# Mutating a minibinder against Centruroides Dscam2

The target is Down syndrome cell adhesion molecule-like protein Dscam2, from Centruroides.

Target sequence: MYVFGTFIYLLLNVSWLFFQIVNSEVVSPEIKPFYFSTSIQEGKRQQITCSIEAGDPPLHFIWKKDGSDVSRETLIKYDDLYSILIIPSVQSKDIGNYTCIVKNAAGSDSYTASLIMKVLKYTNVVLQCFISRKPLQFASG

Starting binder sequence: DPPPPDDAADAANRRARRARRARRLRRLRRLRRMLEQLDRQKELLERLYREARGGGGPPGPPFVALFAVMQVIKKALENQIQKIEEEL

In silico complex, binder last:
Amino acid sequence: MYVFGTFIYLLLNVSWLFFQIVNSEVVSPEIKPFYFSTSIQEGKRQQITCSIEAGDPPLHFIWKKDGSDVSRETLIKYDDLYSILIIPSVQSKDIGNYTCIVKNAAGSDSYTASLIMKVLKYTNVVLQCFISRKPLQFASG
Amino acid sequence: DPPPPDDAADAANRRARRARRARRLRRLRRLRRMLEQLDRQKELLERLYREARGGGGPPGPPFVALFAVMQVIKKALENQIQKIEEEL
């Protein structure tokens, strides 16, 4: 009886440990670094993919721009293991920091990529046109 | 060519990496505590076994089964610990 009670106590403790191990098997998400193209042009389509290097589904993806919701013109596609953010036609208002946030039962991760457009060209001619408010003139050829 | 660094984005990414490392360390400490608890439970089972049989003879089927389950759990804990140690 005394031995039987202690054995039951051990069974309960081992069962509890097993339960804890099973629940701790969920791997929290880890986002694979992603980047916008280095040569972004106004009016062109841009897209980035937020995918994971680790983490068990179900996964919840959230996109933010500069800490706020992304614009309504931004298209977002969701999947079980990734999410794609698409800017169909990039404008100067789209410049900023885009953050992907991924969550599961075990935790969360986030990654931020910057959308930067080249505003100034290296050439003196381009700079002078911007300063003087003149359109860039091209030779007829 | 990679995009030029943006200080705010880089800072946010460094914070996220530190948070991820901290979570891994907390999980590692938790798993190690569970392993220590399992070892204490194994010692208790060994004492119970000695008391039940008076110090001689092979263990009975219920004790053998529970020892086997504990070994499975121990291996699972050790594997999870090793994976986290390799990530650090």

All structures and binding effects here are predicted by computation rather than measured in a laboratory.

## Round 1: V69I

Val69, in the binder's second helix, grazes target Val14. With V69I, the binder is predicted to bind about as strongly as the parent sequence. Isoleucine also only grazes Val14, so its extra carbon apparently buries little.

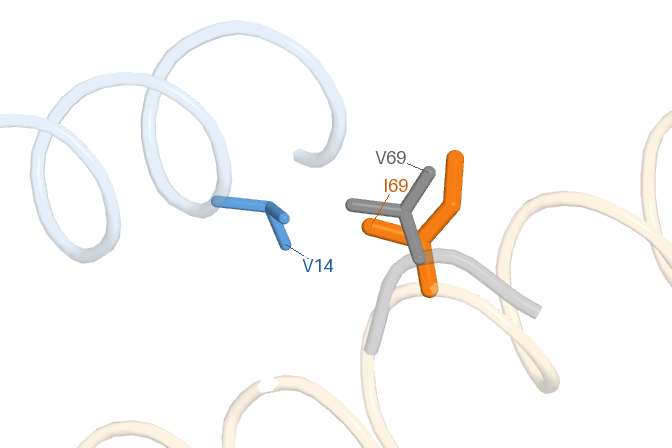
V69I beside target Val14, with the old side chain gray, the new one orange and target residues blue. The close-ups each come from a single predicted structure, whose polar contacts are dashed; the text counts only contacts that most of the models share.

## Round 2: A12R/R24K/L48S/V69H

In the binder's first helix, Ala12 brushes target Thr112, Arg24 pairs with target Glu30, and Leu48 rests against target Val3, Thr6 and Phe7. Binder Val69 skims target Val14. These mutations are predicted to hinder binding. No reliable pose emerges, though placing polar groups beside a hydrophobic helix may contribute.

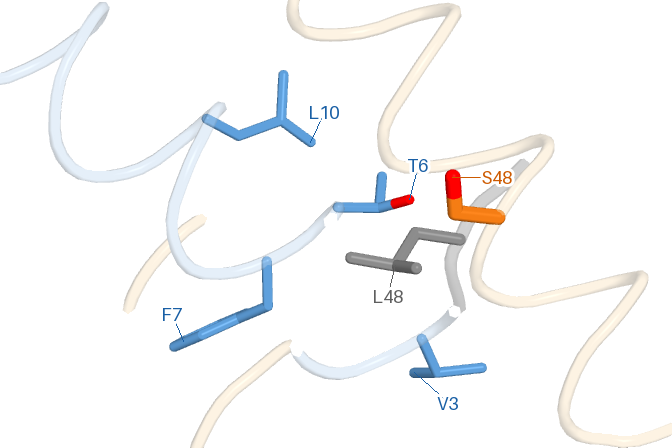
L48S with target Val3, Thr6, Phe7 and Leu10.

## Round 3: P2A/P3G/V69I/Q80M

In the binder's opening loop, Pro2 grazes target Thr38 and Pro3 lies against Tyr35 and Thr38. Binder Val69 skims target Val14, and Gln80 brushes target Ile21, Ser24 and Glu25. The mutations render the binder neither more nor less potent in the model. Met80 settles against Ile21 and Ser24, but the loop lets go and binder Arg20 loses its salt bridge to target Glu30. Gains and losses may cancel.

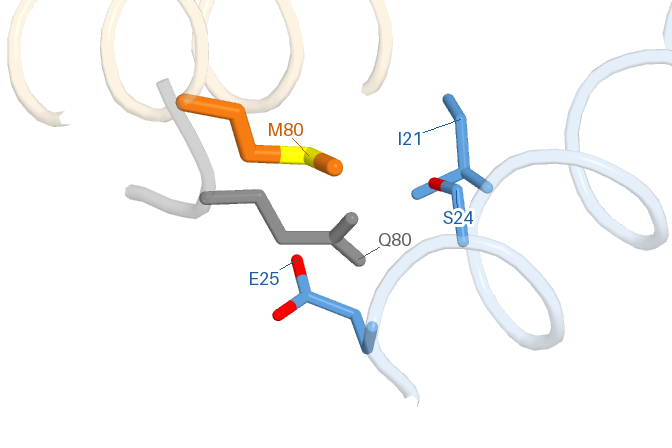
Q80M with target Ile21, Ser24 and Glu25.

## Round 4: P62I

Binder Pro62, early in the second helix, sits against target Phe7. With P62I, binding holds steady, per the model. Isoleucine keeps that contact, suggesting either nonpolar side chain can cover the ring.

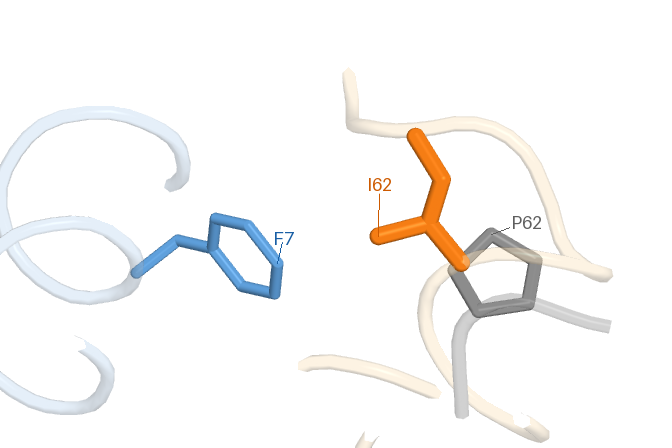
P62I beside target Phe7.

## Round 5: D1N/R20E/L44I/L66M

Binder Asp1 grazes target Thr38, and Arg20 forms salt bridges with target Glu30 and Asp109. Binder Leu44 covers target Thr6 and Leu10, while Leu66 meets target Phe7, Leu11 and Val14. These mutations would seem to leave predicted affinity far lower. The pose is uncertain, but repulsion between the new Glu20 and the target's acids is a plausible contributor.

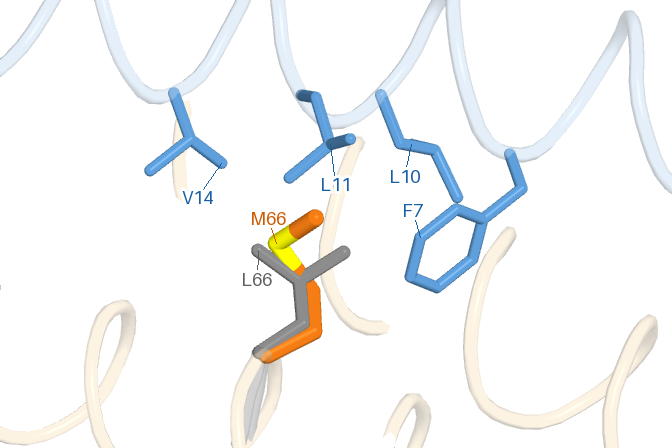
L66M with target Phe7, Leu10, Leu11 and Val14, the variant overlaid on the parent's pose.

## Round 6: D6G

Asp6, at the start of the binder's first helix, brushes target Asn97 and Ser114. The computed effect of D6G, judged against the parent sequence, is neutral. The binder's backbone at Pro5 and Gly6 now hydrogen-bonds to Ser114, while its Pro3 leaves target Tyr35 and Thr38, perhaps an even trade.

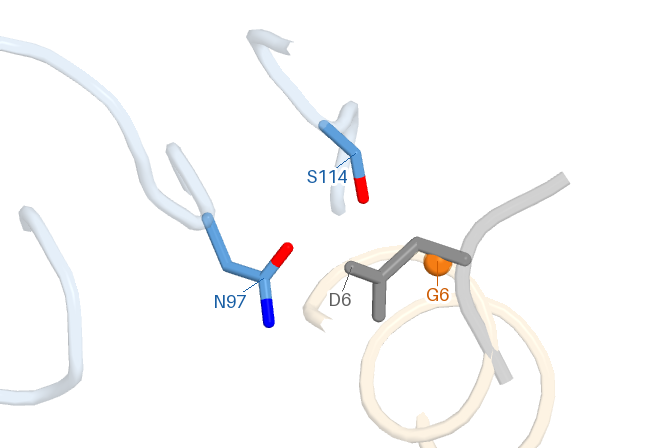
D6G with target Asn97 and Ser114.

## Round 7: R23A/R24K/F63S/M70Q

Binder Arg23 hydrogen-bonds to the backbone of target Ser108, and Arg24 pairs with target Glu30. Binder Phe63 and Met70 lie against target Phe7 and Val14, respectively. The variant is predicted to bind about as strongly as the parent sequence. Ala23 loses contact, Lys24 and Ser63 keep only a light touch, and Gln70 still meets Val14. The weakened interactions are probably peripheral.

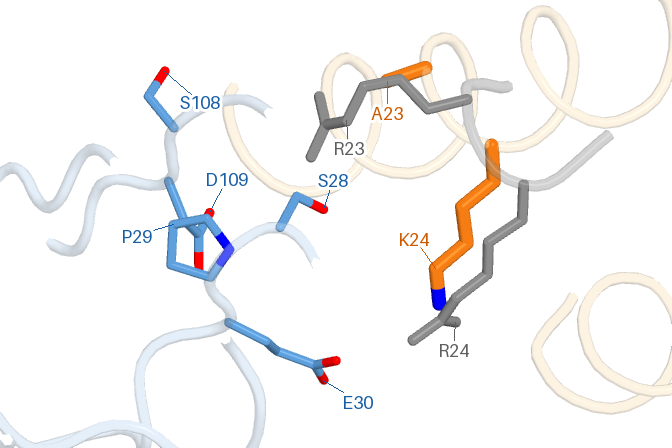
R23A and R24K with target Ser28, Pro29, Glu30, Ser108 and Asp109.

## Round 8: R23M

This round alters only binder Arg23, which hydrogen-bonds to the target's Ser108 backbone. R23M is binding-neutral in the model. Methionine gives up the bond and leans on target Gly107, again suggesting that the arginine is dispensable.

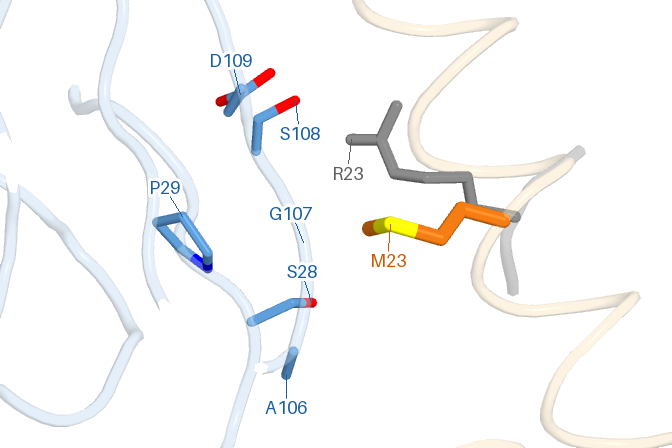
R23M with target Ser28, Pro29, Ala106, Gly107, Ser108 and Asp109.

## Round 9: Q37F

Gln37, in the binder's first helix, only brushes target Asn13, Trp16 and Leu17. Q37F renders the binder far more potent at binding, as predicted. Phenylalanine fits against Asn13 and Leu17, and its broad ring likely buries helical surface that the polar glutamine left poorly covered. This variant becomes the parent sequence.

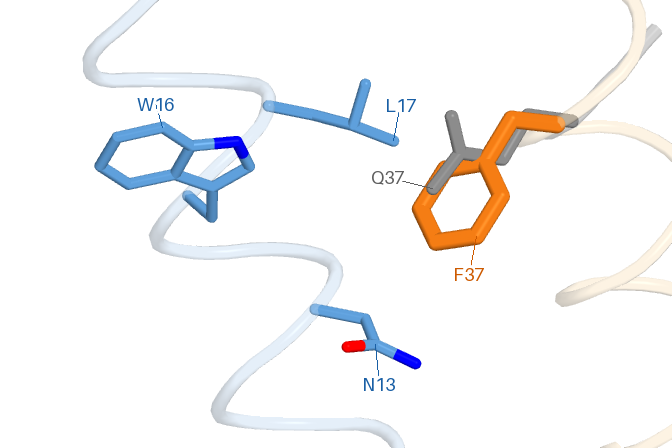
Q37F with target Asn13, Trp16 and Leu17.

## Round 10: A9S

Binder Ala9 nestles against Thr112 on a target strand. With A9S, modelled binding drops. Serine keeps that contact and adds a hydrogen bond to target Ser114, while binder Ile73 loses target Val14. The new bond may not repay the cost of stripping water from a hydroxyl, and serine favors helices less than alanine does.

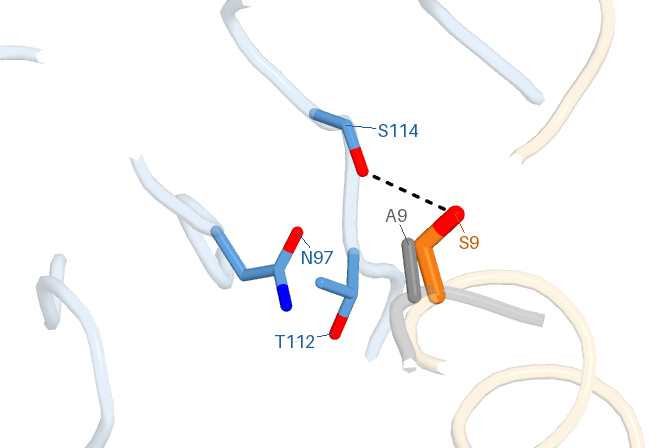
A9S with target Asn97, Thr112 and Ser114.

## Round 11: D6N/A16K/L38R/L44M

Binder Asp6 grazes target Ser114, and Ala16 grazes target Asp109 and Ser110. Binder Leu38 meets target Leu17, and Leu44 covers target Thr6, Tyr9 and Leu10. These mutations appear to leave computed affinity far lower. Arg38 and Met44 keep their partners, and Lys16 gains a salt bridge to Asp109, but binder Ala9 and Asn13 lose target Thr112. The long lysine may push the helix off the strand, and Arg38's charge may suit Leu17 poorly.

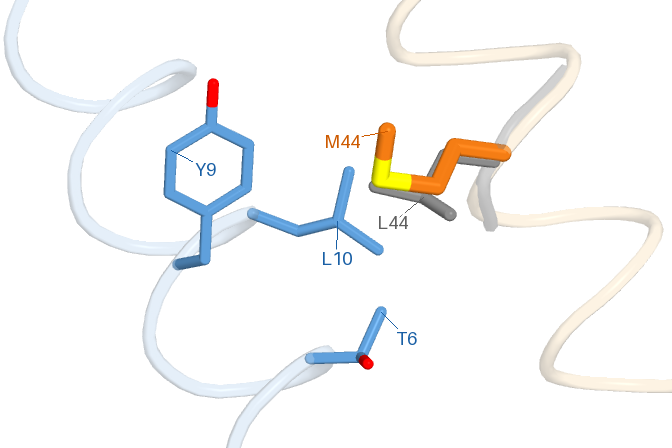
L44M with target Thr6, Tyr9 and Leu10, the parent overlaid on the new pose.

## Round 12: F37L/Q41A/L66Y/Q80Y

Binder Phe37 covers target Asn13 and Leu17, while Gln41 touches target Leu10 and hydrogen-bonds to that same asparagine. Binder Leu66 meets target Phe7, Leu11 and Val14, and Gln80 hydrogen-bonds to target Glu25. The predicted effect is a large reduction in binding. Leu37 and Ala41 no longer hold the target, Tyr66 loses Val14, and Tyr80 only skims Glu25. Binder Leu44 and Arg20 lose interactions too. Given round 9, removing the ring at 37 likely explains part of the decline.

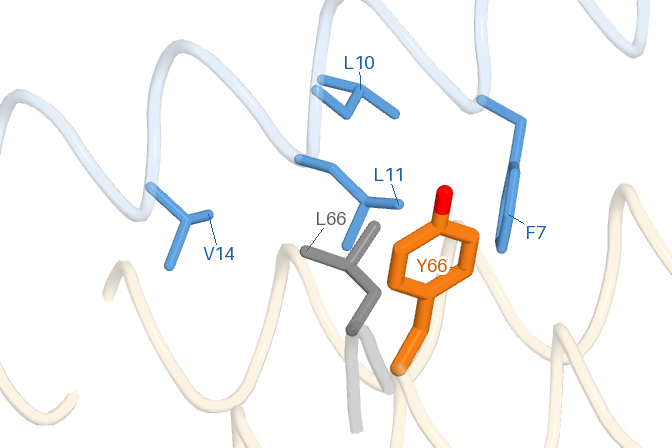
L66Y with target Phe7, Leu10, Leu11 and Val14.

## Round 13: R27K/Q41N/P59F/I73Q

Binder Arg27 hydrogen-bonds to the target's Ser24 backbone, and Gln41 engages target Leu10 and Asn13. Binder Pro59 has no lasting partner, while Ile73 touches target Val14, Phe18 and Ile21. This variant is predicted to bind more strongly than the parent sequence, and replaces it.

Lys27 bonds to the backbone of target Ser24 and Val26, Asn41 preserves the glutamine's contacts, and Phe59 stays unengaged. Gln73 bonds to the Val14 backbone while still touching Ile21. Binder Gln80 also gains hydrogen bonds to target Ile21 and Ser24. These polar links may secure the target helix, but no single mutation can be credited.

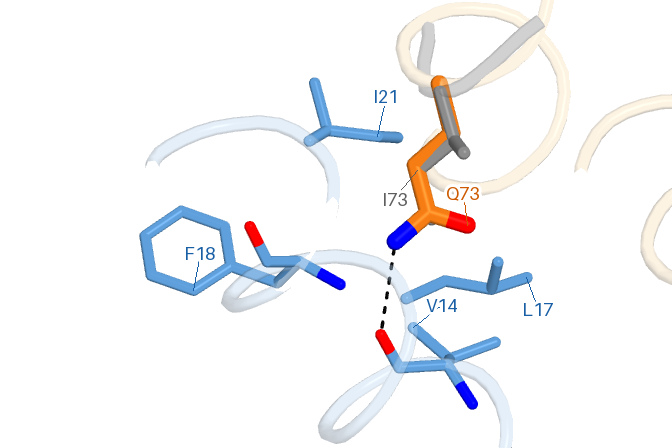
I73Q with target Val14, Leu17, Phe18 and Ile21.

## Round 14: P3S/A16S/R23A/L48K

Binder Pro3 is now free of the target, Ala16 grazes target Asp109 and Ser110, and Arg23 bonds to the target's Ser108 backbone. Binder Leu48 covers target Met1, Val3, Thr6 and Phe7. Together, the mutations are computed to be binding-neutral. Ser16 hydrogen-bonds to Asp109 and the Ser110 backbone, possibly offsetting losses as Ala23 disengages and Lys48 retains only Thr6.

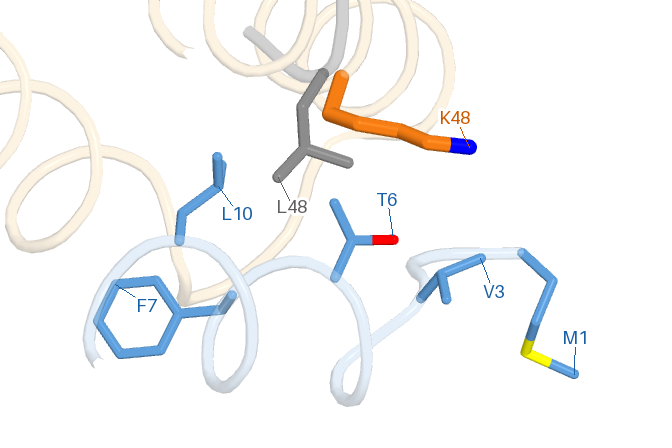
L48K with target Met1, Val3, Thr6, Phe7 and Leu10.

## Round 15: A16R/L31M/L44F/A76G

Binder Ala16 brushes target Asp109 and Ser110, Leu31 brushes target Ser24, and Ala76 brushes target Ile21. Binder Leu44 lies against target Thr6, Tyr9 and Leu10. The mutations render the binder far less potent in the model. Without a trustworthy pose the cause is unclear, though Arg16 and Phe44 could crowd the interface and Gly76 could loosen the second helix.

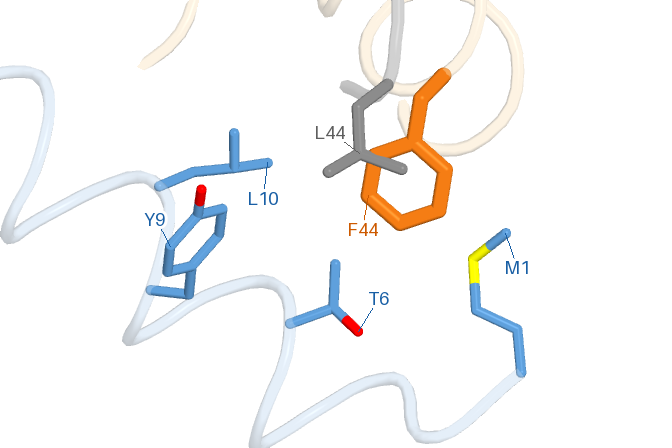
L44F with target Met1, Thr6, Tyr9 and Leu10, the variant overlaid on the parent's pose.

## Round 16: R24N

Binder Arg24 forms a salt bridge with Glu30 in a target loop. With R24N, predicted binding holds steady. Asparagine merely grazes target Ser28, so the bridge seems to add little, as round 7 also suggests.

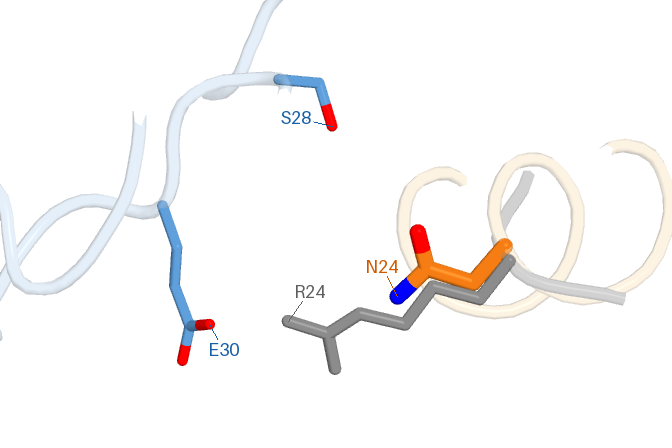
R24N with target Ser28 and Glu30.

## Round 17: M34L/F63I/V69I/Q80M

Binder Met34 touches target Leu17, Gln20 and Ile21, Phe63 meets target Phe7, and Val69 skims target Val14. Binder Gln80 hydrogen-bonds to target Ile21, Ser24 and Glu25. These mutations would seem to leave predicted affinity higher, and the variant becomes the parent sequence.

Leu34 lies against target Trp16, Leu17 and Gln20, Ile69 closes on Val14, and Met80 trades hydrogen bonds for packing. Ile63 only grazes Phe7, but binder Phe59 now reaches both that ring and target Phe4. Better nonpolar fit is a likely reason. V69I and Q80M appeared in neutral variants earlier, so any benefit from them may depend on their surroundings.

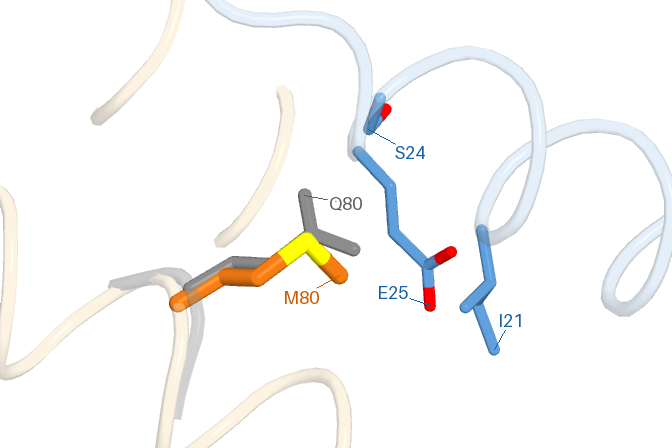
Q80M with target Ile21, Ser24 and Glu25.

## Round 18: P5T/A9V/A16Q/R18E

The backbone of binder Pro5 hydrogen-bonds to target Asn97, and Ala9 sits against target Thr112. Binder Ala16 grazes target Asp109 and Ser110, while Arg18 has no lasting partner. Judged against the parent sequence, the modelled effect is a large reduction in binding. Thr5 loses the bond, and although Val9 and Gln16 keep their partners, binder Asn13 no longer rests against Thr112. Bulkier side chains may disturb the helix's fit along the strand.

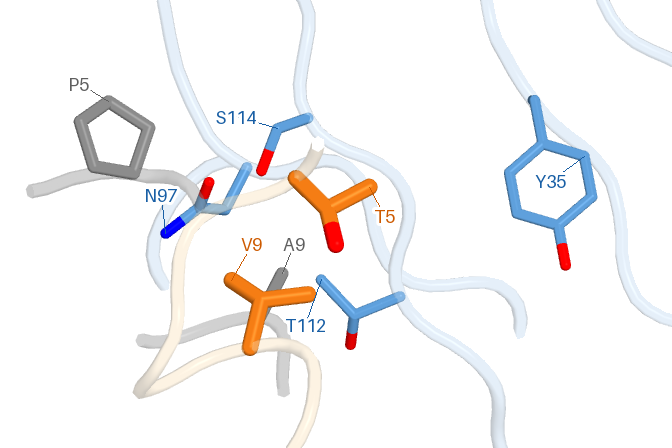
A9V and P5T with target Tyr35, Asn97, Thr112 and Ser114.

## The final design

The best design comes from round 17 and carries R27K/M34L/Q37F/Q41N/P59F/F63I/V69I/I73Q/Q80M. It is predicted to bind far more strongly than the starting binder, with a confidently modelled interface.

Final binder sequence: DPPPPDDAADAANRRARRARRARRLRKLRRLRRLLEFLDRNKELLERLYREARGGGGPFGPPIVALFAIMQVQKKALENMIQKIEEEL

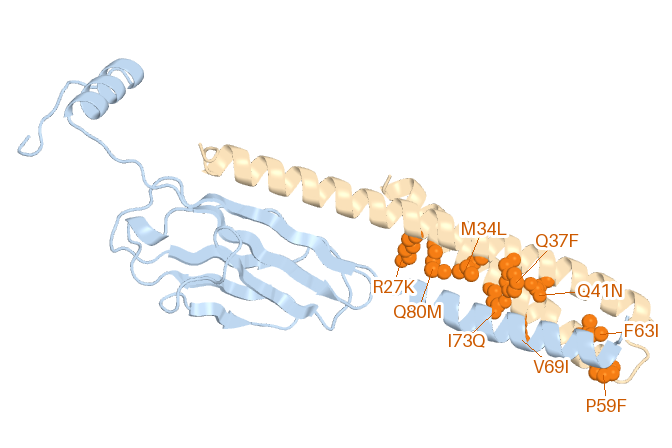
The final complex, with the target pale blue, the binder pale orange and side chains that differ from the start as orange spheres.

## What this target wants from a binder

The predictions favor nonpolar cover along the target's first helix, from Val3 to Ile21. The clearest preference is phenylalanine at binder position 37, against target Asn13, Trp16 and Leu17. Binder leucines at 34, 38, 44, 45, 48 and 66 extend the cover, along with Phe59, Ile69, Leu77 and Met80. Every variant replacing Leu44 or Leu66 fares much worse, though always alongside other mutations.

Polar binder residues appear useful where they find partners: Asn41 with target Asn13, and Lys27 and Gln73 with the target backbone. Binder Arg20 suits the acidic target Glu30 and Asp109, whereas positions 23 and 24 tolerate change.

Along the target strand around Thr112, the predictions favor keeping binder Asn13 in place, alanine at 9, and alanine or serine at 16. They argue against long side chains at 16, a negative charge at 20 and a smaller residue at 37, although these warnings rest on combined mutations. An added hydrogen bond or salt bridge is no guarantee of stronger predicted binding.